The target was an EfeO-type cupredoxin-like domain-containing protein from Pseudomonadota, and the sequence used may represent just one domain of it. The binding site spread across several strands and their neighbouring loops, mixing exposed hydrophobic side chains with acidic residues and lysines.

Target sequence: MKKILFTILLVSLGISSKALAQKNQENNLNNEFTIQIKDHKFIPDKIEAKANQPLKLVIENLDNTIEEFESDDLKKEKLIGSGKKIILNIQPLKAGEYKFYGDFHQKTAQGKIIIK

Starting minibinder, 63 residues: EEDDKRYPYDENDIHVGRPPLRVFADLIRQAIEIAKRDPELGRKILRKIRRQYEGYLEALAAQ

Folding the sequences together gives this model.
Amino acid sequence: MKKILFTILLVSLGISSKALAQKNQENNLNNEFTIQIKDHKFIPDKIEAKANQPLKLVIENLDNTIEEFESDDLKKEKLIGSGKKIILNIQPLKAGEYKFYGDFHQKTAQGKIIIK
Amino acid sequence: EEDDKRYPYDENDIHVGRPPLRVFADLIRQAIEIAKRDPELGRKILRKIRRQYEGYLEALAAQ
């Protein structure tokens, strides 16, 4: 099934940062972005998205430990189990900077969304 | 108790391929395994699970 095949591809760490960047470029028109958690880091750790439109974040935890997407700026706190994927549907945002982090690895798992 | 910045359950946040009750159970199981080697971390995770899923569980019980 497409979802299983897609998950296997991403879990293999065979997805290069070039492939992820290309996927995010293709989804930018829809204000949709994929973020991977690997080695206790968000990849990419900076996303530029459009203001005043709904924002969709697909977050995939490729680590073998539980992690979290947490942001006071976005008012989100979501646990993401090892090897799991979650979709966050975020209301339209004003231009600005919106920080996020993984609470269990705050020194390494940090990122931001730049809304223009 | 003073509420901090709680972020209630949002049904539009989708865990791909799994119903929310199954995700809740899986997270609990993972927290228990972690607690075996790190009890304070396990407790922190369990508290986060409770906070994130209590709204869902309350809504389910109200049906």
């Amino acid at each position: 099934m497409k979802k299983i095949l897609f998950t296997i591809l991403l879990v293999s760490l065979g997805i290069s940062s070039k492939a992820l960047a290309q996927k995010n470029q293709e989804n930018n028109l829809n204000n949709e972005f994929t973020i991977q958690i690997k080695d206790h880091k968000f990849i990419p750790d900076k996303i530029e998205a459009k203001a005043n439109q709904p924002l969709k974040l697909v977050i995939e935890n490729l680590d073998n430990t539980i992690e979290e997407f947490e942001s006071d700026d976005l008012k989100k706190e979501k646990l993401i189990g090892s090897g799991k994927k979650i979709i966050l549907n975020i209301q339209p945002l004003k231009a600005g900077e919106y920080k996020f982090y993984g609470d269990f690895h705050q020194k390494t798992a940090q990122g931001k969304i730049i809304i223009k | 108790e003073e509420d901090d910045k709680r972020y209630p359950y949002d049904e539009n946040d989708i865990h791909v391929g799994r119903p929310p009750l199954r995700v809740f159970a899986d997270l609990i199981r993972q927290a228990i395994e972690i607690a075996k080697r790190d009890p304070e971390l396990g407790r922190k995770i369990l508290r986060k699970i409770r906070r994130q899923y209590e709204g869902y569980l309350e809504a389910l019980a109200a049906q």

Every structure and binding outcome here was computed, and none was measured.

In the starting model, a binder loop ran along the target strand from Lys85 to Asn89. The binder's first helix lay against target Ile66, Leu79 and Gly81, while its second faced Leu79, Phe104 and an acidic patch of Glu68, Glu70, Glu77 and Asp103. Each mutant was made from the parent sequence, meaning the best binder so far. All changes were in the binder, and residues numbered above 63 belong to the target.

## Mutant 1: Leu41, Lys44, Ala62

When leucine 41 to methionine, lysine 44 to arginine and alanine 62 to leucine were introduced, the predicted complex was about as tight as before. On the second helix, Met41 still rested on target Phe104, and Arg44 kept the salt bridge to Asp103 while adding a hydrogen bond to its backbone. Position 62 made no lasting contact either way. The changes were not kept.

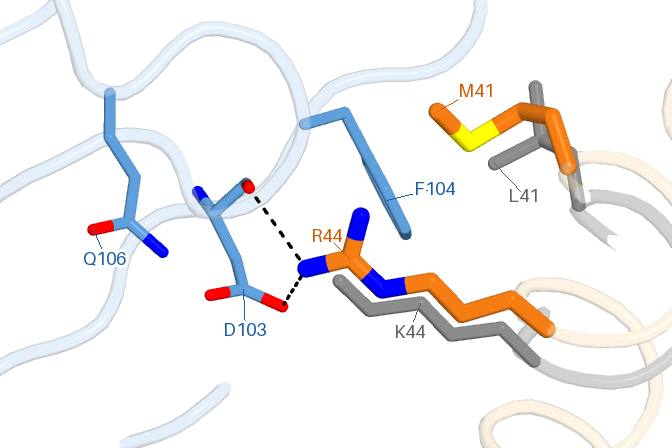
Lysine 44 to arginine and leucine 41 to methionine, with old side chains gray, new ones orange, and target Asp103, Phe104 and Gln106 blue. Throughout, dashed lines are the polar contacts of just the one model drawn; only those that persist from model to model count as bonds in the text.

## Mutant 2: Ile14, Arg18

With isoleucine 14 to threonine and arginine 18 to glycine, the binder's modelled grip was tighter. In the loop, Thr14 preserved the main-chain hydrogen bond to target Ile87. Arg18 had sat close to target Lys84, so relief of charge repulsion was the likeliest explanation, though the changes came together. This became the parent sequence.

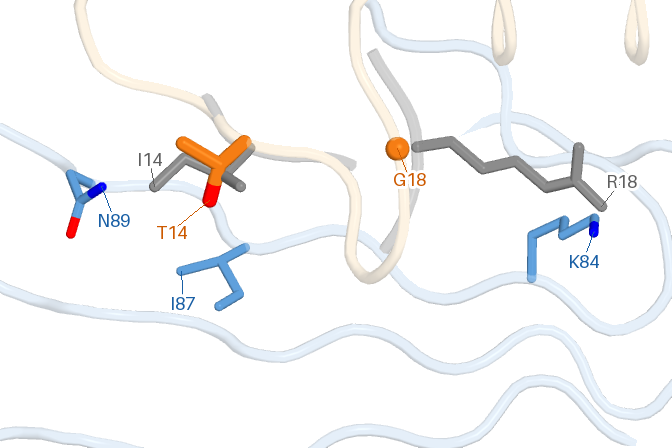
Isoleucine 14 to threonine and arginine 18 to glycine, with target Lys84, Ile87 and Asn89.

## Mutant 3: Lys5, Thr14, Lys44

According to the structural model, lysine 5 to arginine, threonine 14 to isoleucine and lysine 44 to arginine left binding essentially unaffected. Position 5 stayed free of the target, the others kept their contacts, and the parent sequence stood. That isoleucine could return without evident cost pointed to position 18 as the source of the previous gain.

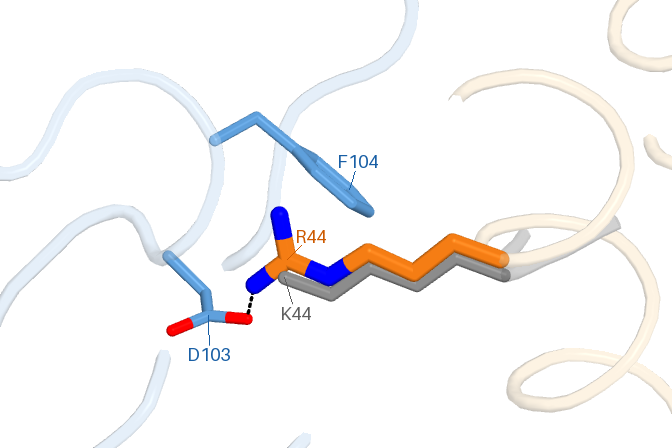
Lysine 44 to arginine, with target Asp103 and Phe104.

## Mutant 4: Leu27, Ile45

As for leucine 27 to tryptophan with isoleucine 45 to tyrosine, predicted binding suffered badly. Trp27 added target Ile66 to its contact with Leu79, and Tyr45 reached Leu79 as well as Phe104. However, binder Gln30 lost its packing against Gly81 and Ser82, and Ile34 came off Ile66. The bulky rings may have propped the first helix away from the surface.

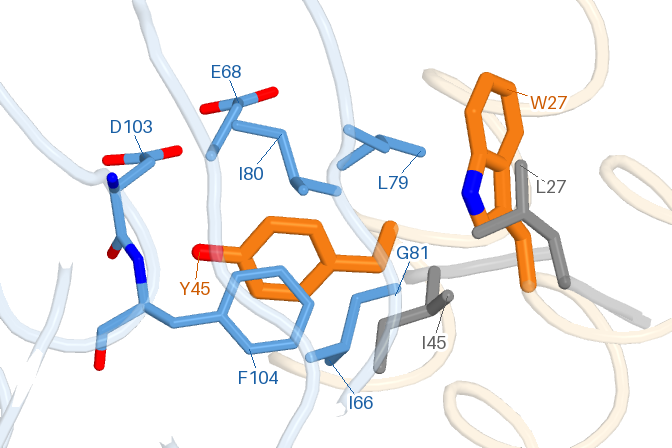
Isoleucine 45 to tyrosine and leucine 27 to tryptophan, with target Ile66, Leu79 and Phe104.

## Mutant 5: Leu27, Lys48

Introduced into the parent sequence, leucine 27 to tyrosine and lysine 48 to asparagine produced a loss in predicted binding. Tyr27 gained hydrogen bonds to the target backbone at Leu79 and Gly81, but binder Gln30 and Ile34 left Ile66. On the second helix, Asn48 replaced salt bridges to Glu68, Glu77 and Asp103 with hydrogen bonds to the glutamates. Either change could have been responsible.

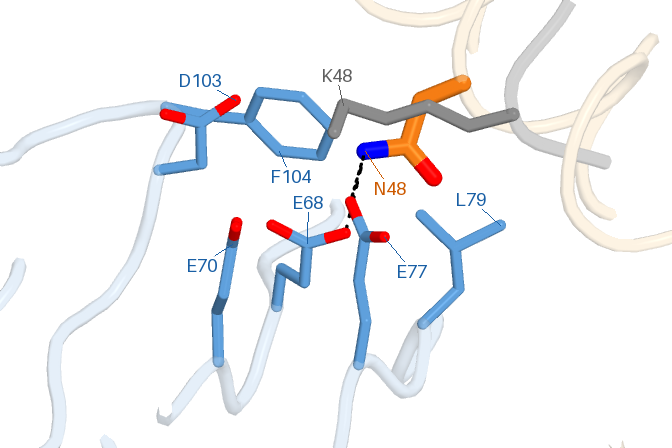
Lysine 48 to asparagine, with target Glu68, Glu77, Leu79 and Asp103.

## Mutant 6: Ile34, Lys48

The variant with isoleucine 34 to glutamine and lysine 48 to isoleucine roughly kept its predicted affinity, and was not adopted. Ile48 gave up the salt bridges but still lay against target Leu79 and Phe104, while Gln34 added contact with Thr65 and a hydrogen bond to the Ile66 backbone. Hydrophobic packing, perhaps helped by that bond, seemed able to make up for the missing charge.

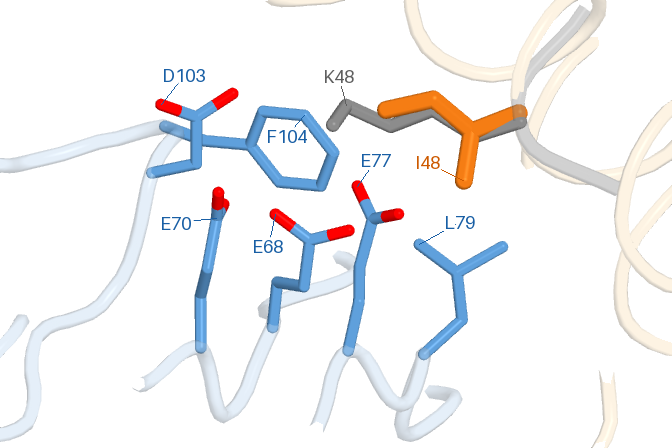
Lysine 48 to isoleucine, with target Glu68, Glu77, Leu79 and Phe104.

## Mutant 7: Gln30, Lys44

When glutamine 30 to arginine and lysine 44 to phenylalanine were introduced, the modelled complex was weaker. Arg30 kept the hydrogen bond to the target's Ser82 backbone, but left Ile66 and brought a positive charge beside Lys84. Phe44 touched Phe104 but could not pair with Asp103. Both changes plausibly worsened the electrostatic match.

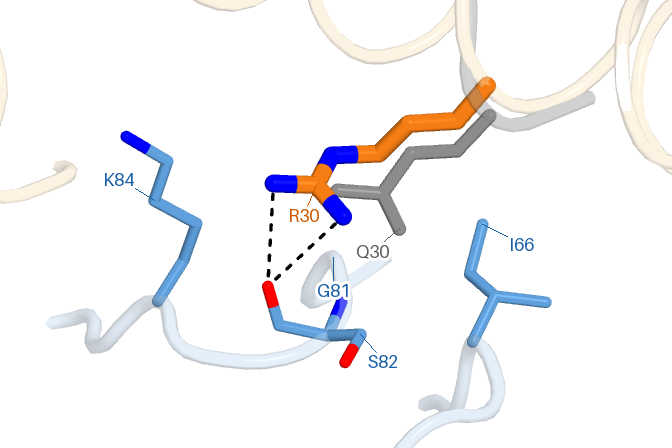
Glutamine 30 to arginine, with target Ile66, Gly81, Ser82 and Lys84.

## Mutant 8: Asn12, Gln52

With asparagine 12 to lysine and glutamine 52 to alanine, the predicted grip was neither clearly tighter nor looser. Lys12 retained the backbone hydrogen bond to target Asn89. Ala52 lost all the glutamine's contacts with Glu68, Glu77, Lys78 and Leu79, while binder Ile45 gained Ile66. The contacts did not readily explain so little cost, and the parent sequence stayed.

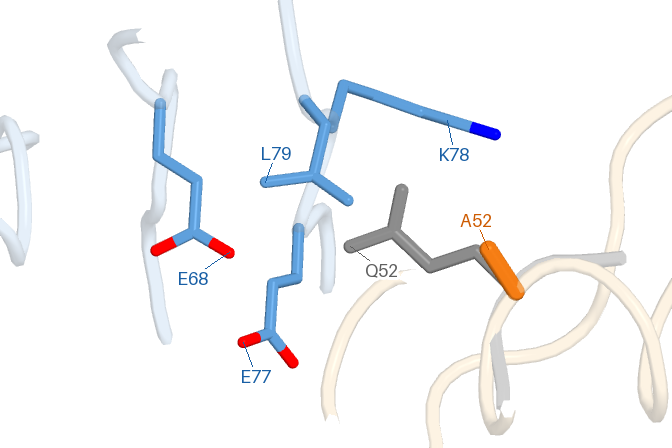
Glutamine 52 to alanine, with target Glu68, Glu77, Lys78 and Leu79.

## Mutant 9: Asp13, Ile34

According to the model, aspartate 13 to arginine and isoleucine 34 to valine left binding about the same, and neither was kept. Arg13 lost the salt bridges to target Lys76 and Lys78, and the shorter Val34 no longer held Ile66. A new main-chain hydrogen bond from Arg13 to Asn89, and binder Ile45 settling on Ile66, may have compensated.

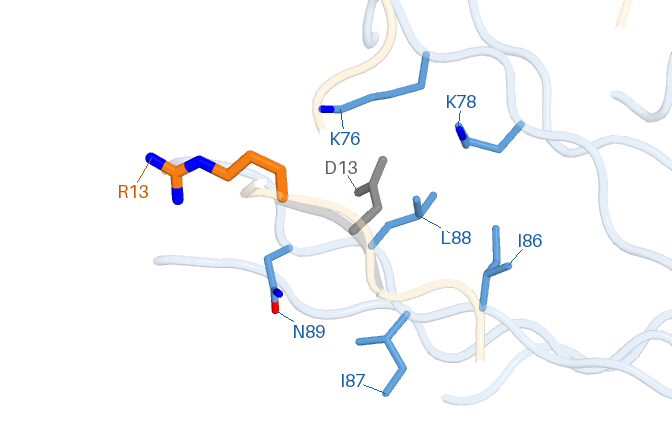
Aspartate 13 to arginine, with target Lys76, Lys78, Leu88 and Asn89.

## Mutant 10: Asp13, Arg51

In the case of aspartate 13 to lysine with arginine 51 to histidine, computed binding suffered. The loop lost its salt bridges from position 13 to target Lys76 and Lys78, and His51 only grazed Glu77, the arginine's former partner. The binder shifted, breaking backbone hydrogen bonds to Ile87 and Asn89. Removing charge pairs from loop and helix together may have been too much to absorb.

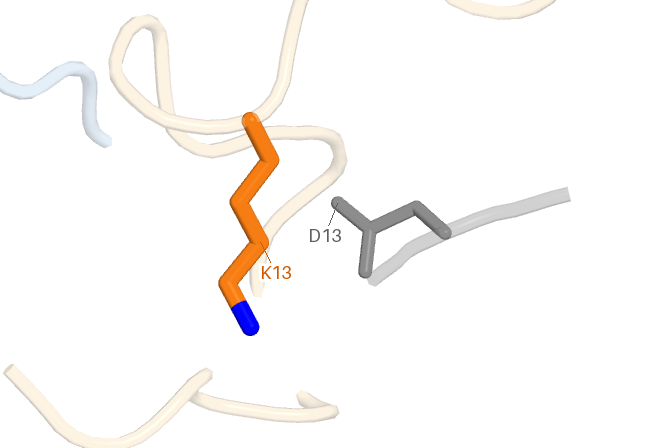
Aspartate 13 to lysine, with the old binder superimposed on the new pose and no target residue near enough to draw.

## Mutant 11: Gln30, Leu41, Lys48

Introduced into the parent sequence, glutamine 30 to histidine, leucine 41 to isoleucine and lysine 48 to arginine produced a large loss in predicted binding. The original residues had engaged target Ile66, Ser82, Phe104 and the acidic patch. This mutant could not be placed reliably on the target, so there were no trustworthy contacts from which to assign blame.

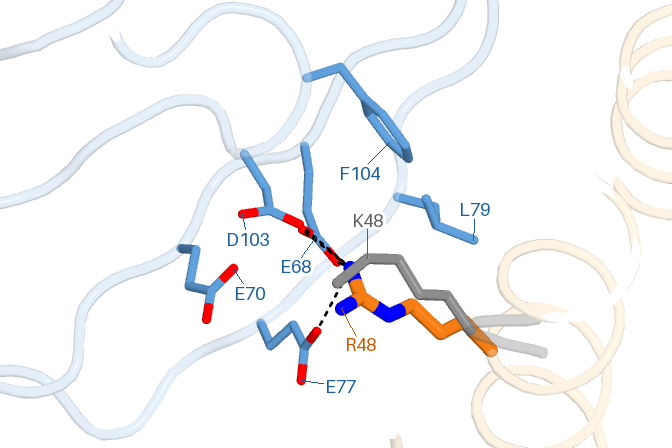
Lysine 48 to arginine, with target Glu68, Glu70, Glu77 and Asp103.

## Mutant 12: Asp26, Gln30, Arg51

The variant with aspartate 26 to histidine, glutamine 30 to threonine and arginine 51 to isoleucine lost predicted affinity. On the first helix, His26 made fuller contact with target Lys84, but Thr30 held only Ile66, giving up Gly81 and Ser82. Ile51 could not replace the salt bridge to Glu77. These losses apparently outweighed the new packing.

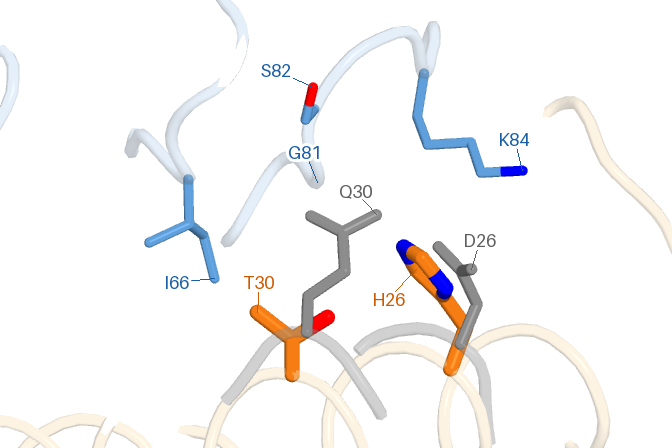
Glutamine 30 to threonine and aspartate 26 to histidine, with target Ile66, Gly81, Ser82 and Lys84.

## Mutant 13: Gln30, Lys48

When glutamine 30 to serine and lysine 48 to glutamate were introduced, the computed complex was far weaker. Glu48 still lay against target Leu79 and Phe104, but put a negative charge among Glu68, Glu70, Glu77 and Asp103, and binder Lys44 lost its salt bridge too. Repulsion was probably a major cause, although Ser30 also let go of Gly81 and Ser82.

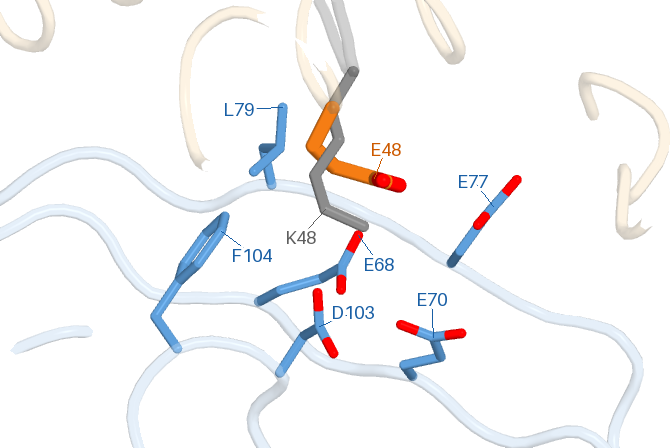
Lysine 48 to glutamate, with target Glu68, Glu70, Glu77 and Asp103.

## Mutant 14: Thr14, Pro19, Gly42

With threonine 14 to valine, proline 19 to serine and glycine 42 to alanine, the modelled grip was looser. Val14 kept the main-chain bond to target Ile87, and the other positions had no stable contact before or after. Binder Gln52 lost hydrogen bonds to Glu68 and Glu77, but since alanine had been tolerated there, the contacts left this result unexplained.

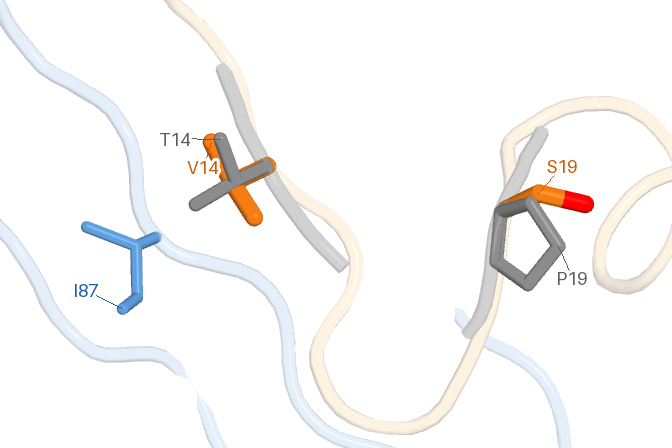
Threonine 14 to valine and proline 19 to serine, with target Ile87.

## Mutant 15: Gly18, Ala31, Gln52

According to the structural model, glycine 18 to glutamine, alanine 31 to glycine and glutamine 52 to glutamate increased binding. Gln18 only brushed target Lys84, and position 31 remained at the fringe of Ile66. Glu52 traded hydrogen bonds to Glu68 and Glu77 for a salt bridge to Lys78, which binder Asp13 relinquished. That pairing may have helped, as may new loop packing by His15 on Lys78 and Val16 on Ile86. All three changes entered the parent sequence.

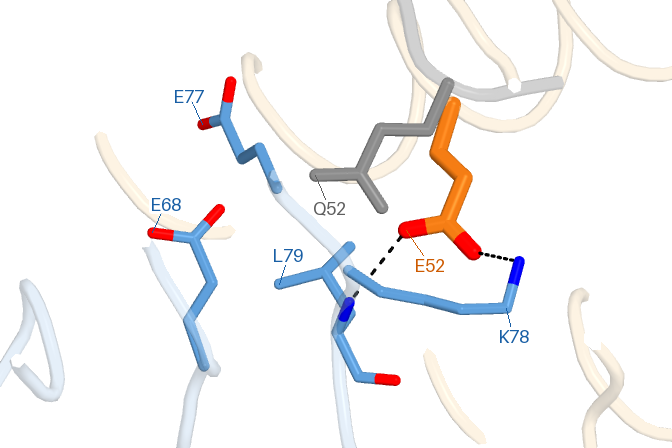
Glutamine 52 to glutamate, with target Glu68, Glu77, Lys78 and Leu79.

## Mutant 16: His15, Leu41

As for histidine 15 to tryptophan with leucine 41 to isoleucine, predicted binding suffered. Trp15 reproduced the histidine's contacts with target Lys78, Leu79 and Ile86. Ile41 lost Phe104, which both leucine and methionine had reached, so branching near the backbone may suit this position poorly. A cost from the tryptophan could not be excluded.

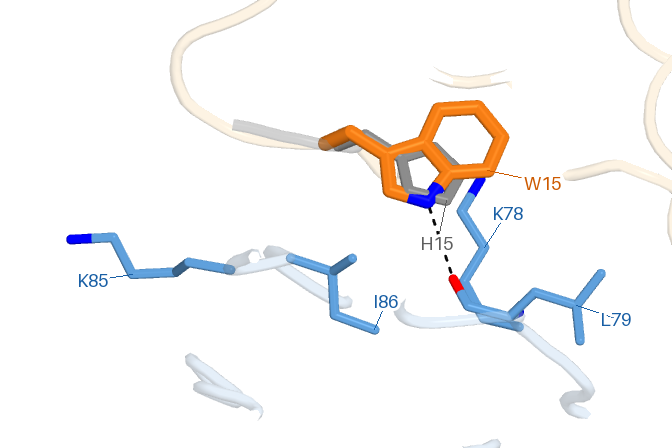
Histidine 15 to tryptophan, with target Lys78, Leu79, Lys85 and Ile86.

## Mutant 17: Asn12, Leu27

Introduced into the parent sequence, asparagine 12 to histidine and leucine 27 to serine produced a loss in computed binding. His12 kept the backbone bond to target Asn89. Ser27 lost the leucine's contact with Leu79, and binder Lys48 came away from it as well. Poorer cover of this hydrophobic residue was the likely cost.

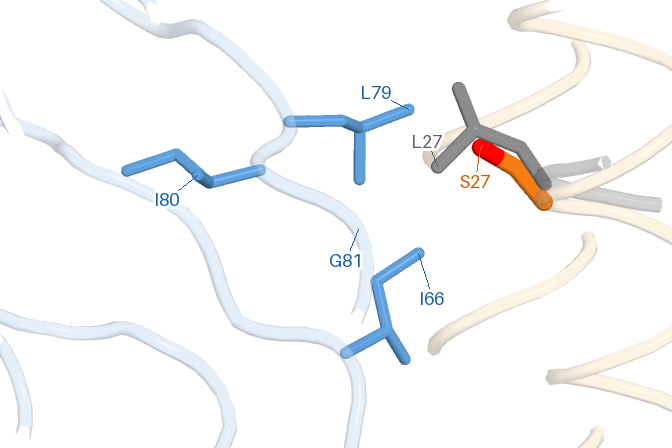
Leucine 27 to serine, with target Ile66, Leu79, Ile80 and Gly81.

## Mutant 18: Lys5, His15

The variant with lysine 5 to arginine and histidine 15 to threonine gained predicted affinity and became the parent sequence. Arg5 made no lasting contact, while Thr15 only skimmed target Lys78 and Ile86 and lost the hydrogen bond to the Leu79 backbone. The contacts did not account for the gain. Arg5 had appeared in a neutral mutant earlier, hinting that the smaller residue at 15 mattered more.

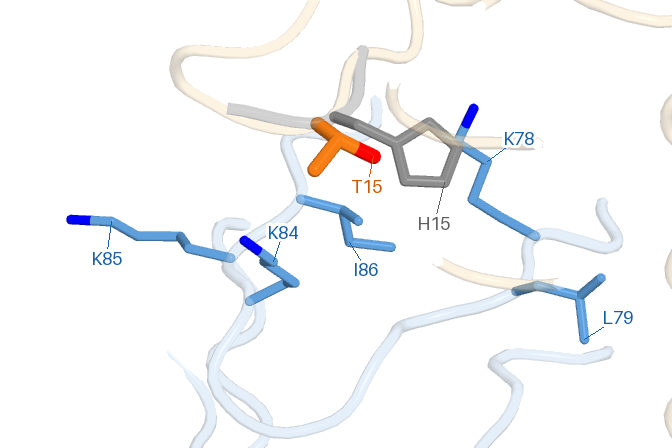
Histidine 15 to threonine, with target Lys78, Leu79, Lys84, Lys85 and Ile86.

## Mutant 19: Thr14, Lys44

When threonine 14 to methionine and lysine 44 to serine were introduced, the predicted complex was weaker. Met14 maintained the main-chain bond to target Ile87. Ser44 lost both the salt bridge and the hydrogen bond to Asp103 and scarcely reached Phe104, making it the more probable cause.

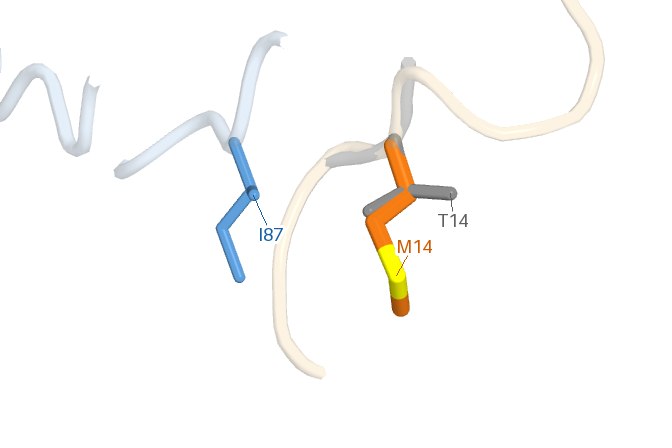
Threonine 14 to methionine, with target Ile87.

## What the target wants

The best design was mutant 18, predicted to bind far better than the start and modelled with a confident interface. It carried Arg5, Thr14, Thr15, Gln18, Gly31 and Glu52.

Final sequence: EEDDRRYPYDENDTTVGQPPLRVFADLIRQGIEIAKRDPELGRKILRKIRREYEGYLEALAAQ

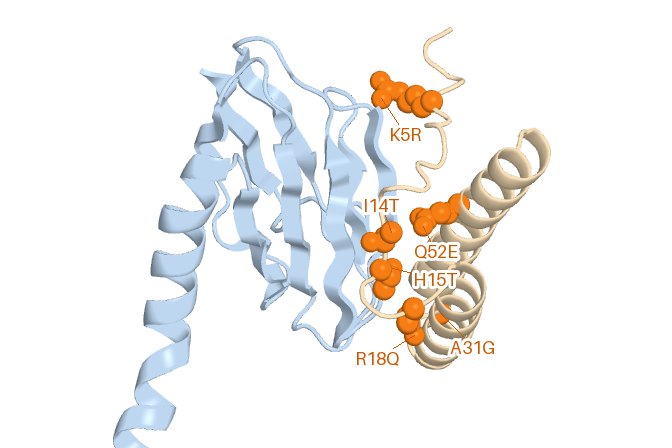
The final complex, with the target pale blue, the binder pale orange and side chains that differ from the start as orange spheres.

Because changes came in groups, the preferences at single positions remain inferences. The predictions favored a binder loop whose backbone at 12, 14 and 16 paired with target Asn89, Ile87 and Lys85, with a small residue at 15 and a neutral one at 18. On the helices, they favored medium-sized aliphatic side chains at 27, 41 and 45 over target Ile66, Leu79 and Phe104, and glutamine at 30 to reach Gly81 and Ser82. They also favored matched charges: positive at 44 and 51 for target Asp103 and Glu77, glutamate at 52 for Lys78, and lysine at 48 for the acidic patch, although isoleucine was tolerated there alongside Gln34.

The models argued against large aromatics at 27 and 45, serine at 27, isoleucine at 41, positive charge beside target Lys84 and, especially, an acidic residue at 48.